A binder that lies against a β-sheet has a mixed chemical problem to solve. Backbone groups at the sheet's edge need hydrogen-bond partners, while the face offers hydrophobic side chains interspersed with serines and threonines and bordered by arginines. Every polar group that gets covered must give up water, ideally for another partner. Our example of such a site belongs to a carboxypeptidase regulatory-like domain-containing protein from Natronococcus, and the binder is an 82-residue helical minibinder.

Target sequence: MRTTRSLVLEVDTDEVLLGEPVTVRVRDRLQNPIEGVTVSSRRKAVRTDETGRCQLTFHAPGLWSLTATKSSEGELTYRPATALIRAVTRPAMAQRVRRIAACSE

Starting binder sequence: HGLTYREMYAILERAIASGELADFYEALRLFKDFMEEKMKIPIDLNVPPQIREDPEAMEEFFRALLKFAKAEYAEDEAAKAQ

The two are predicted to dock like this:
Amino acid sequence: MRTTRSLVLEVDTDEVLLGEPVTVRVRDRLQNPIEGVTVSSRRKAVRTDETGRCQLTFHAPGLWSLTATKSSEGELTYRPATALIRAVTRPAMAQRVRRIAACSE
Amino acid sequence: HGLTYREMYAILERAIASGELADFYEALRLFKDFMEEKMKIPIDLNVPPQIREDPEAMEEFFRALLKFAKAEYAEDEAAKAQ
């Protein structure tokens, strides 16, 4: 009998500064954290710890996809997940914050 | 010449509605071109086979693309208000 467990990839923010770590979380649909998930982007890969967390750092600006995968465990398979993150420079981040604040009034 | 945000939303939404992988692939190509033109930043959307070959995973990915595009539209509108 085969069982599928869906990965849910969460990022606290969809924009990060170059050189600053971002925490990524992986859980199932029942809010249980999942350890040993590979979270990858292009040439980077990290694994989630026992709390379902890992950290990534980006060193070039751009729009990057993150993919969460985990190898099958017997009859248990894991459905992968993706997320998007925008890596930005400090001047670009300051400009976006100023524009957003102006719009909210 | 270029697409508008509304046209891009419609393209993404039609791909989601169809659920066909071919429609997802075409929409992804258009999205990449659209966002590179609008944002003038590199776009590197690596879609591995585990996602690319799974229509449900591709739908989830496309909903993230749609959310991102709506956020960028809001930022562009804020910039015009200056």

All structures and outcomes here come from computation, so they are plausible expectations that no measurement has confirmed.

At the start, the binder loop containing Pro42 and Asp44 forms backbone hydrogen bonds with the target strand at Leu63. The binder's third helix sits near target Pro80, and its fourth helix crosses target Thr82 and Leu84 before reaching several arginines. Each trial makes a mutation in the best design so far, the incumbent, and is judged against it.

Trial 1 is L65F, in the binder's fourth helix, where Leu65 rests against target Leu84. Predicted affinity falls, and the starting design stays. The variant cannot be placed on the target reliably, so there are no new contacts to interpret. The aromatic ring may be too bulky, but that is conjecture.

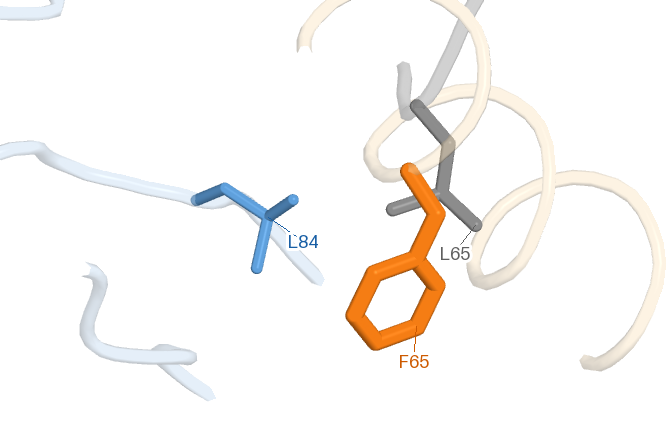
L65F is shown with the old side chain in gray, the new one in orange and target Leu84 in blue. Throughout, dashed lines are the polar contacts of just the one model drawn; the description keeps to bonds found in a majority of the models.

Trial 2, I43V, shortens a side chain in the binder's strand-pairing loop, where Ile43 touches target Leu63. Predicted affinity rises sharply, and the variant becomes the incumbent. Valine keeps the Leu63 contact. Binder Met39 now reaches Leu63 as binder Leu45 leaves it, and farther away binder Glu75 gains a backbone hydrogen bond with target Arg99 while binder Glu72 loses its salt bridge to target Arg96. Removing one carbon plausibly lets the loop settle more comfortably against the strand.

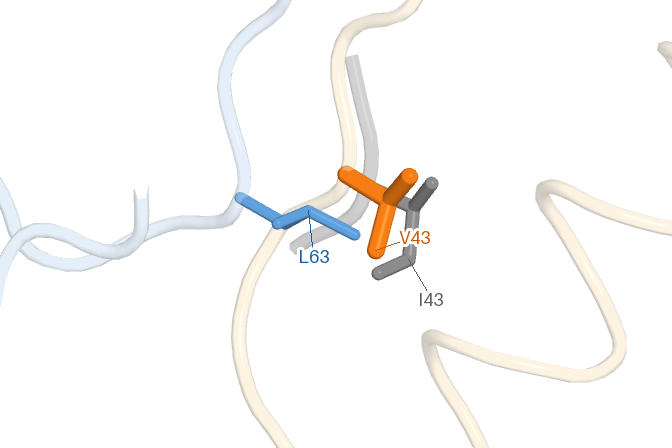
I43V is shown beside target Leu63.

In trial 3, F61V replaces a fourth-helix ring that lies across target Ser65 and Thr82. The result is a much poorer predicted binder, so Phe61 stays. Valine reaches only Thr82, and losses elsewhere include binder Ile51's contact with Thr82 and the salt bridge from binder Glu56 to target Arg79. Small target side chains probably leave a shallow surface that takes a broad ring to cover.

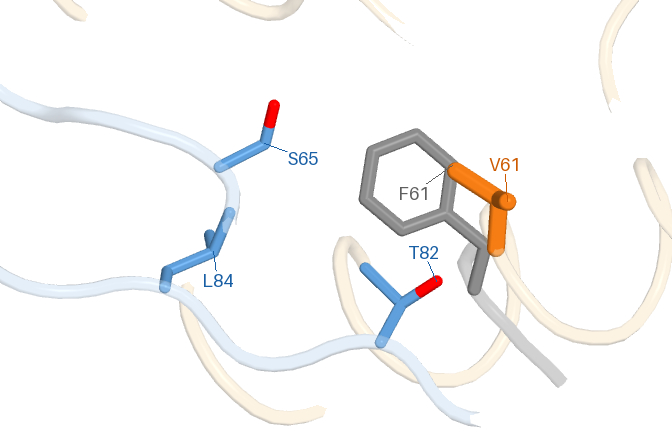
F61V appears with target Ser65, Thr82 and Leu84.

Trial 4 makes P42E in the loop, where binder Pro42 shares a backbone hydrogen bond with target Leu63. Predicted affinity falls steeply. The contacts alone do not explain this, since glutamate keeps that bond, adds a salt bridge to target Arg42 and touches target Trp64, although binder Met39 does leave Leu63. Proline's ring restricts the backbone, and it may hold the loop in a shape ready for pairing.

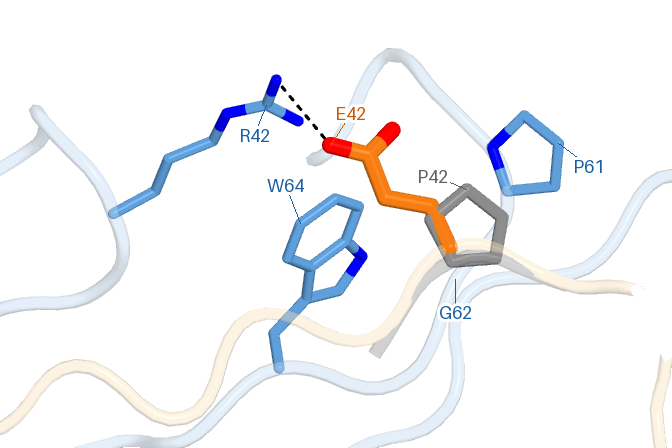
P42E is drawn among target Arg42, Pro61, Gly62 and Trp64.

Trial 5, F61S, puts a small hydroxyl side chain in place of the ring covering target Ser65 and Thr82. This variant is a far poorer predicted binder. Serine hydrogen-bonds to Thr82, but the Ser65 contact goes, and binder Ile51 again leaves Thr82. A hydrogen bond that water could equally supply seems to be little compensation for the lost packing.

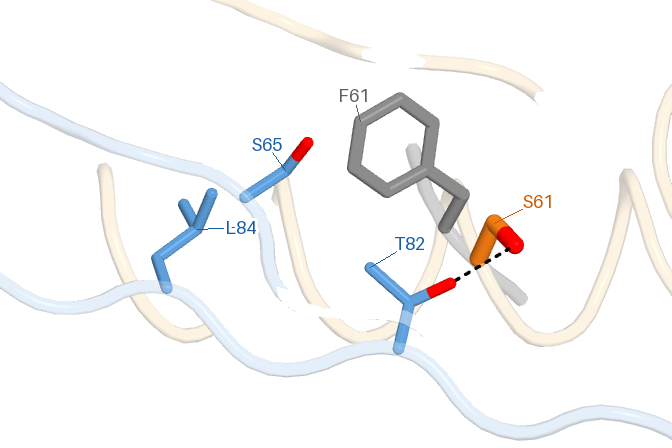
F61S is shown with target Ser65, Thr82 and Leu84.

Trial 6 introduces I41Y at the start of the pairing segment, where binder Ile41 lies on target Gly62. Predicted affinity falls a long way. Tyrosine touches both Pro61 and Gly62 of the target, while binder Glu75 loses its backbone hydrogen bond with target Arg99. Glycine allows a very close approach, and a large ring here may shift the way the binder sits.

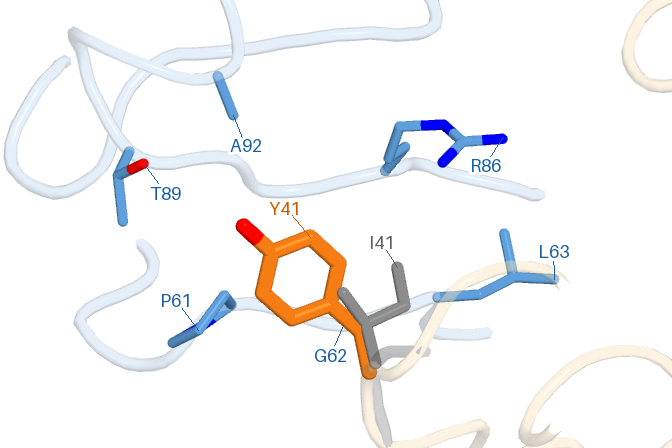
I41Y is surrounded by target Pro61, Gly62, Leu63, Arg86, Thr89 and Ala92.

In trial 7, P42L puts a flexible hydrophobic residue in place of the proline whose backbone pairs with target Leu63. The variant is a poorer predicted binder. Leucine preserves the hydrogen bond and adds contact with target Trp64, but binder Met39 loses Leu63. As with glutamate, the added contact apparently fails to repay the loss of proline's constraint.

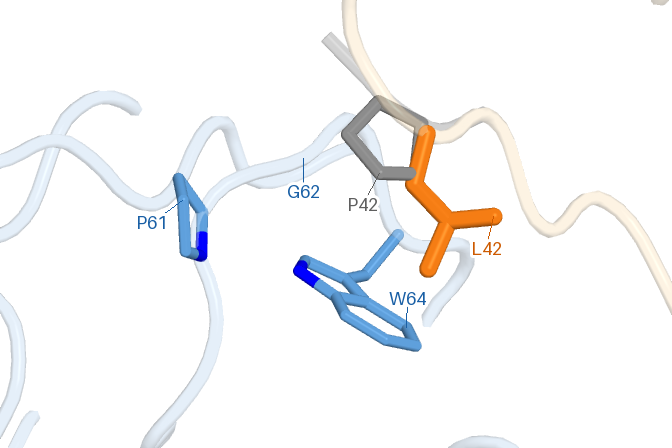
P42L is seen near target Pro61, Gly62 and Trp64.

Trial 8, I51V, trims a third-helix residue that touches target Thr67, Pro80 and Thr82. Predicted affinity rises, and the incumbent now carries I43V+I51V. Valine stays against Pro80 and Thr82 but no longer reaches Thr67. No new contact accounts for the gain, though the shorter side chain may fit with less crowding.

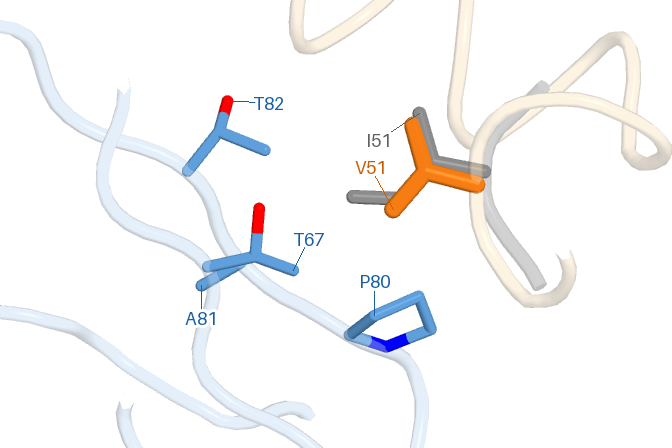
I51V is shown against target Thr67, Pro80, Ala81 and Thr82.

Trial 9 makes Q50E next door, where binder Gln50 now leans on target Thr69. Predicted affinity is essentially unchanged, and the incumbent stands. Glutamate keeps the Thr69 contact. It shares glutamine's length and has a polar tip, which suggests that the added charge matters little here.

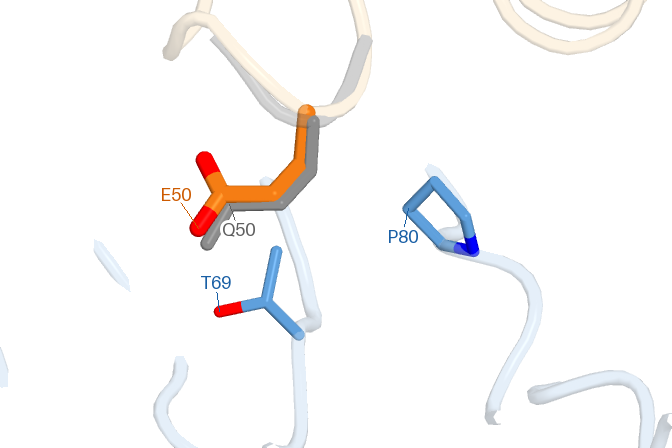
Q50E appears beside target Thr69 and Pro80.

Trial 10, Q82I, alters the binder's C-terminal residue, which touches target Cys103. Predicted affinity holds about level, so the mutation is not kept. Isoleucine contacts target Ala102 instead. Chain ends are often mobile, and exchanging one peripheral contact for another probably changes little.

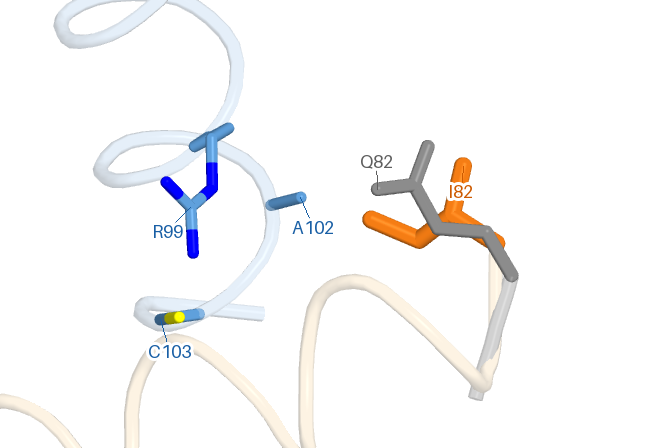
Q82I is drawn with target Arg99, Ala102 and Cys103.

In trial 11, P42A leaves only a methyl side chain where proline pairs its backbone with target Leu63. Predicted affinity falls. The hydrogen bond survives and no other contact changes. Because alanine is unlikely to crowd anything, this strengthens the inference that proline contributes through backbone shape.

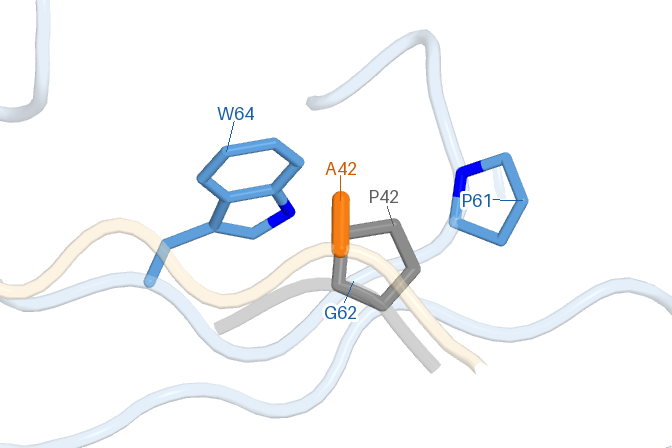
P42A is shown near target Pro61, Gly62 and Trp64.

Trial 12, A79W, greatly enlarges a residue near the end of the fourth helix, where alanine touches target Arg99. The variant is about as good a predicted binder as the incumbent, which stays. Tryptophan keeps Arg99 and also reaches target Cys103. This rim seems to have room for bulk without rewarding it.

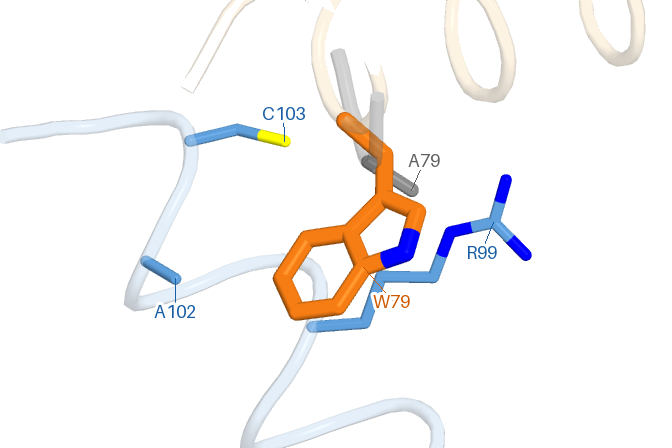
A79W appears alongside target Arg99, Ala102 and Cys103.

Trial 13 is Q50L, exchanging the amide side chain against target Thr69 for a hydrocarbon. It gives a poorer predicted binder. Leucine still touches Thr69, but neighbouring binder Val51 loses target Thr82. Given that glutamate is tolerated, the position may prefer a slender side chain with a polar end to a branched, nonpolar one.

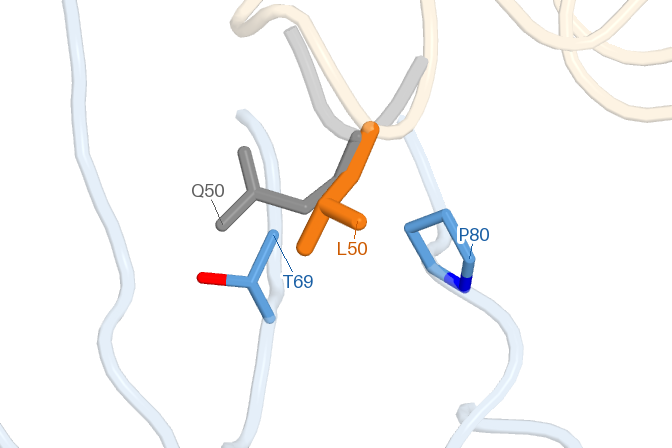
Q50L is seen with target Thr69 and Pro80.

Trial 14, V47L, lengthens a binder loop residue that only grazes target Ser65, Thr67 and Thr82. Predicted affinity hardly moves, and Val47 is retained. Leucine makes the same glancing approach, although binder Phe61 picks up contact with target Leu84. The extra carbon presumably buries little additional surface.

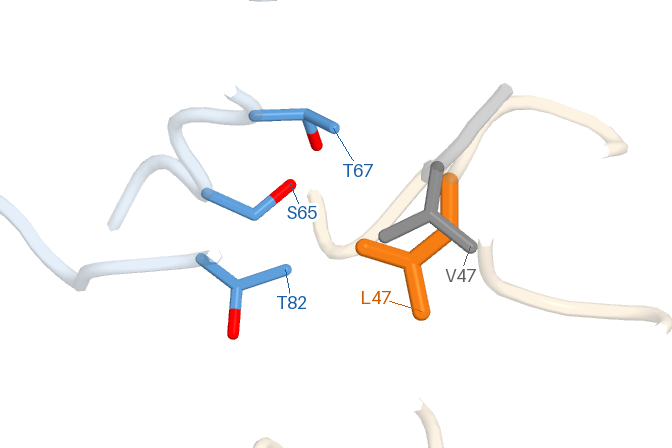
V47L is drawn with target Ser65, Thr67 and Thr82.

In trial 15, Q50N keeps the amide of the residue resting on target Thr69 but removes one methylene. Predicted affinity falls. Asparagine only brushes target Thr69 and Pro80. Taken with glutamate and leucine, this suggests that binder position 50 needs reach as well as polarity.

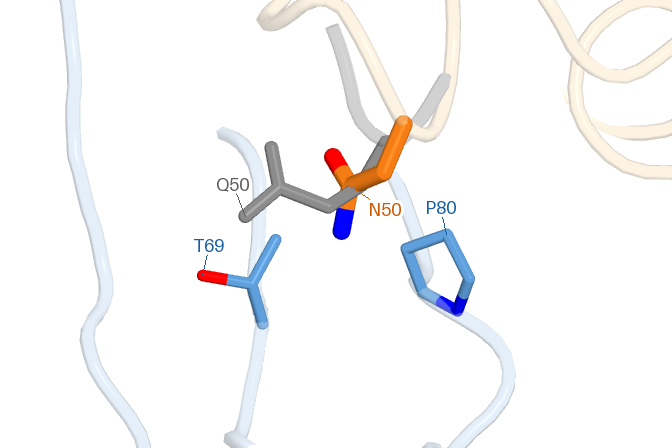
Q50N is shown next to target Thr69 and Pro80.

Trial 16, P42V, places a β-branched residue where proline's backbone bonds to target Leu63. The variant is a much poorer predicted binder. Valine keeps the bond and touches target Trp64, and salt bridges appear from binder Glu72 and Glu75 to target Arg96 and Arg99, respectively. These gains do not explain the outcome, and the likelier cause is again the loss of proline's backbone geometry.

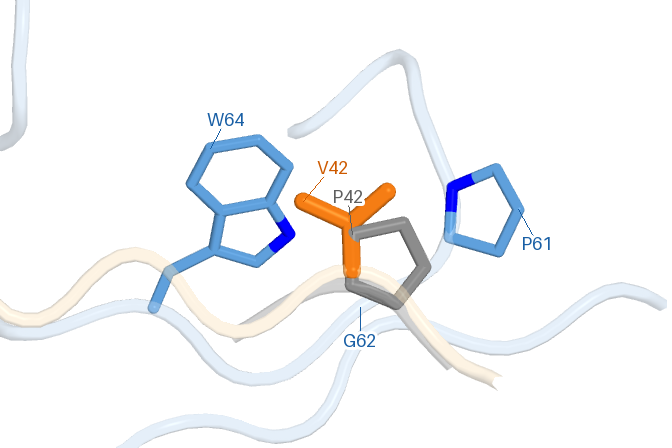
P42V appears with target Pro61, Gly62 and Trp64.

Trial 17 makes N46D in the loop, where binder Asn46 has a backbone hydrogen bond with target Ser65. Predicted affinity stays about the same, and so the incumbent remains. Aspartate keeps the bond and touches target Arg42 without forming a salt bridge. Among other shifts, binder Leu45 gains contact with Ser65 as binder Phe61 loses it, so the changes may simply offset one another.

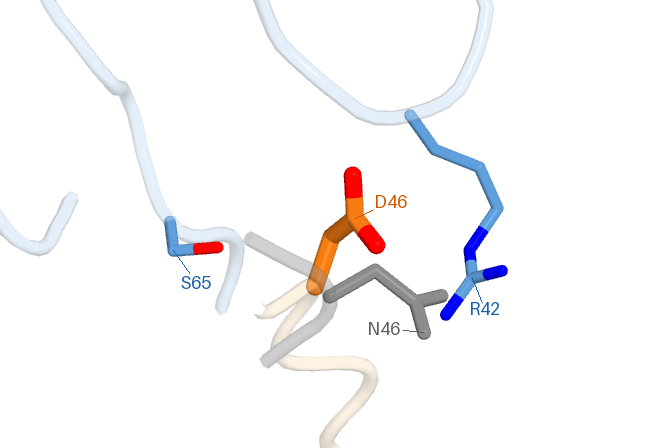
N46D is shown with target Arg42 and Ser65.

Trial 18, A64L, enlarges a fourth-helix residue whose methyl group scarcely reaches target Leu84. The variant is a better predicted binder and becomes the incumbent. Leucine lies along target Thr82, Ala83 and Leu84, while binder Val51 leaves Thr82 and binder Glu56 loses its packing against target Arg79 but keeps the salt bridge. The leucine probably fills space that alanine leaves open between helix and strand.

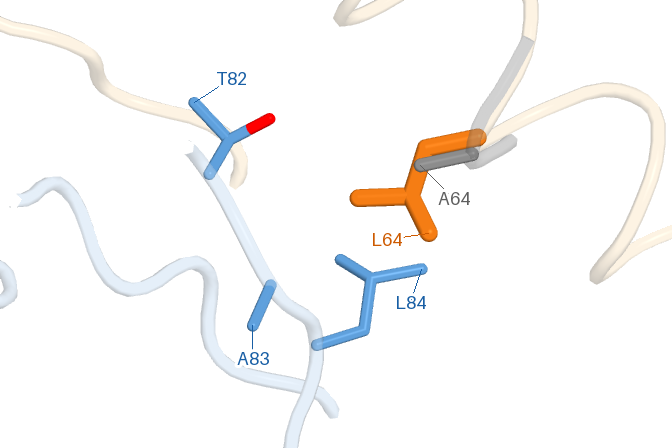
A64L is drawn against target Thr82, Ala83 and Leu84.

The best design in the series carries I43V+I51V+A64L and is a far better predicted binder than the start.

Final binder sequence: HGLTYREMYAILERAIASGELADFYEALRLFKDFMEEKMKIPVDLNVPPQVREDPEAMEEFFRLLLKFAKAEYAEDEAAKAQ

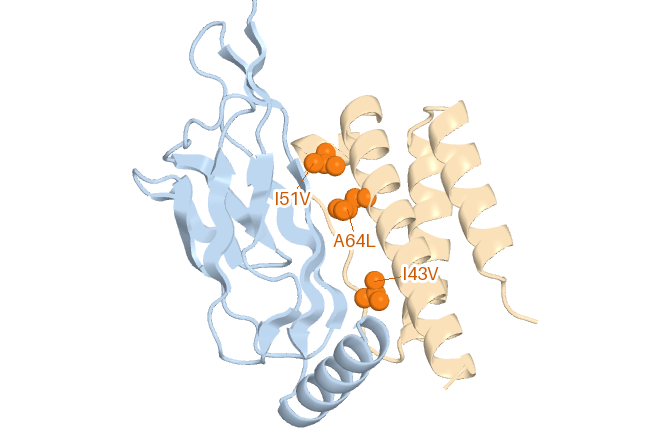
The whole final complex is shown with the target in pale blue, the binder in pale orange and the side chains that differ from the start as orange spheres.

For this target, the predictions favor a closely fitted loop that pairs with the strand at target Leu63 and Ser65. Binder Pro42 and Asp44 supply backbone hydrogen bonds, and Asp44 also forms a salt bridge with target Arg42. Proline outranks every replacement tried at binder position 42, isoleucine is preferred to tyrosine at 41, and valine is preferred to isoleucine at both 43 and 51. Position 50 does best with a long polar side chain, either glutamine or glutamate.

Over target Ser65, Thr82 and Leu84, the predictions favor hydrophobic cover of the appropriate size, with phenylalanine at binder position 61 and leucines at 64 and 65. Around this patch, binder Asp54, Glu56, Glu72, Glu75 and Asp76 meet target arginines in the model, although no trial tests their contribution. The mutations tried at binder positions 46, 47, 79 and 82 make little predicted difference. The changes to avoid are replacing Pro42, shrinking Phe61, putting an aromatic ring at 41 or 65, and making position 50 shorter or nonpolar, even when the new side chain appears to add contacts.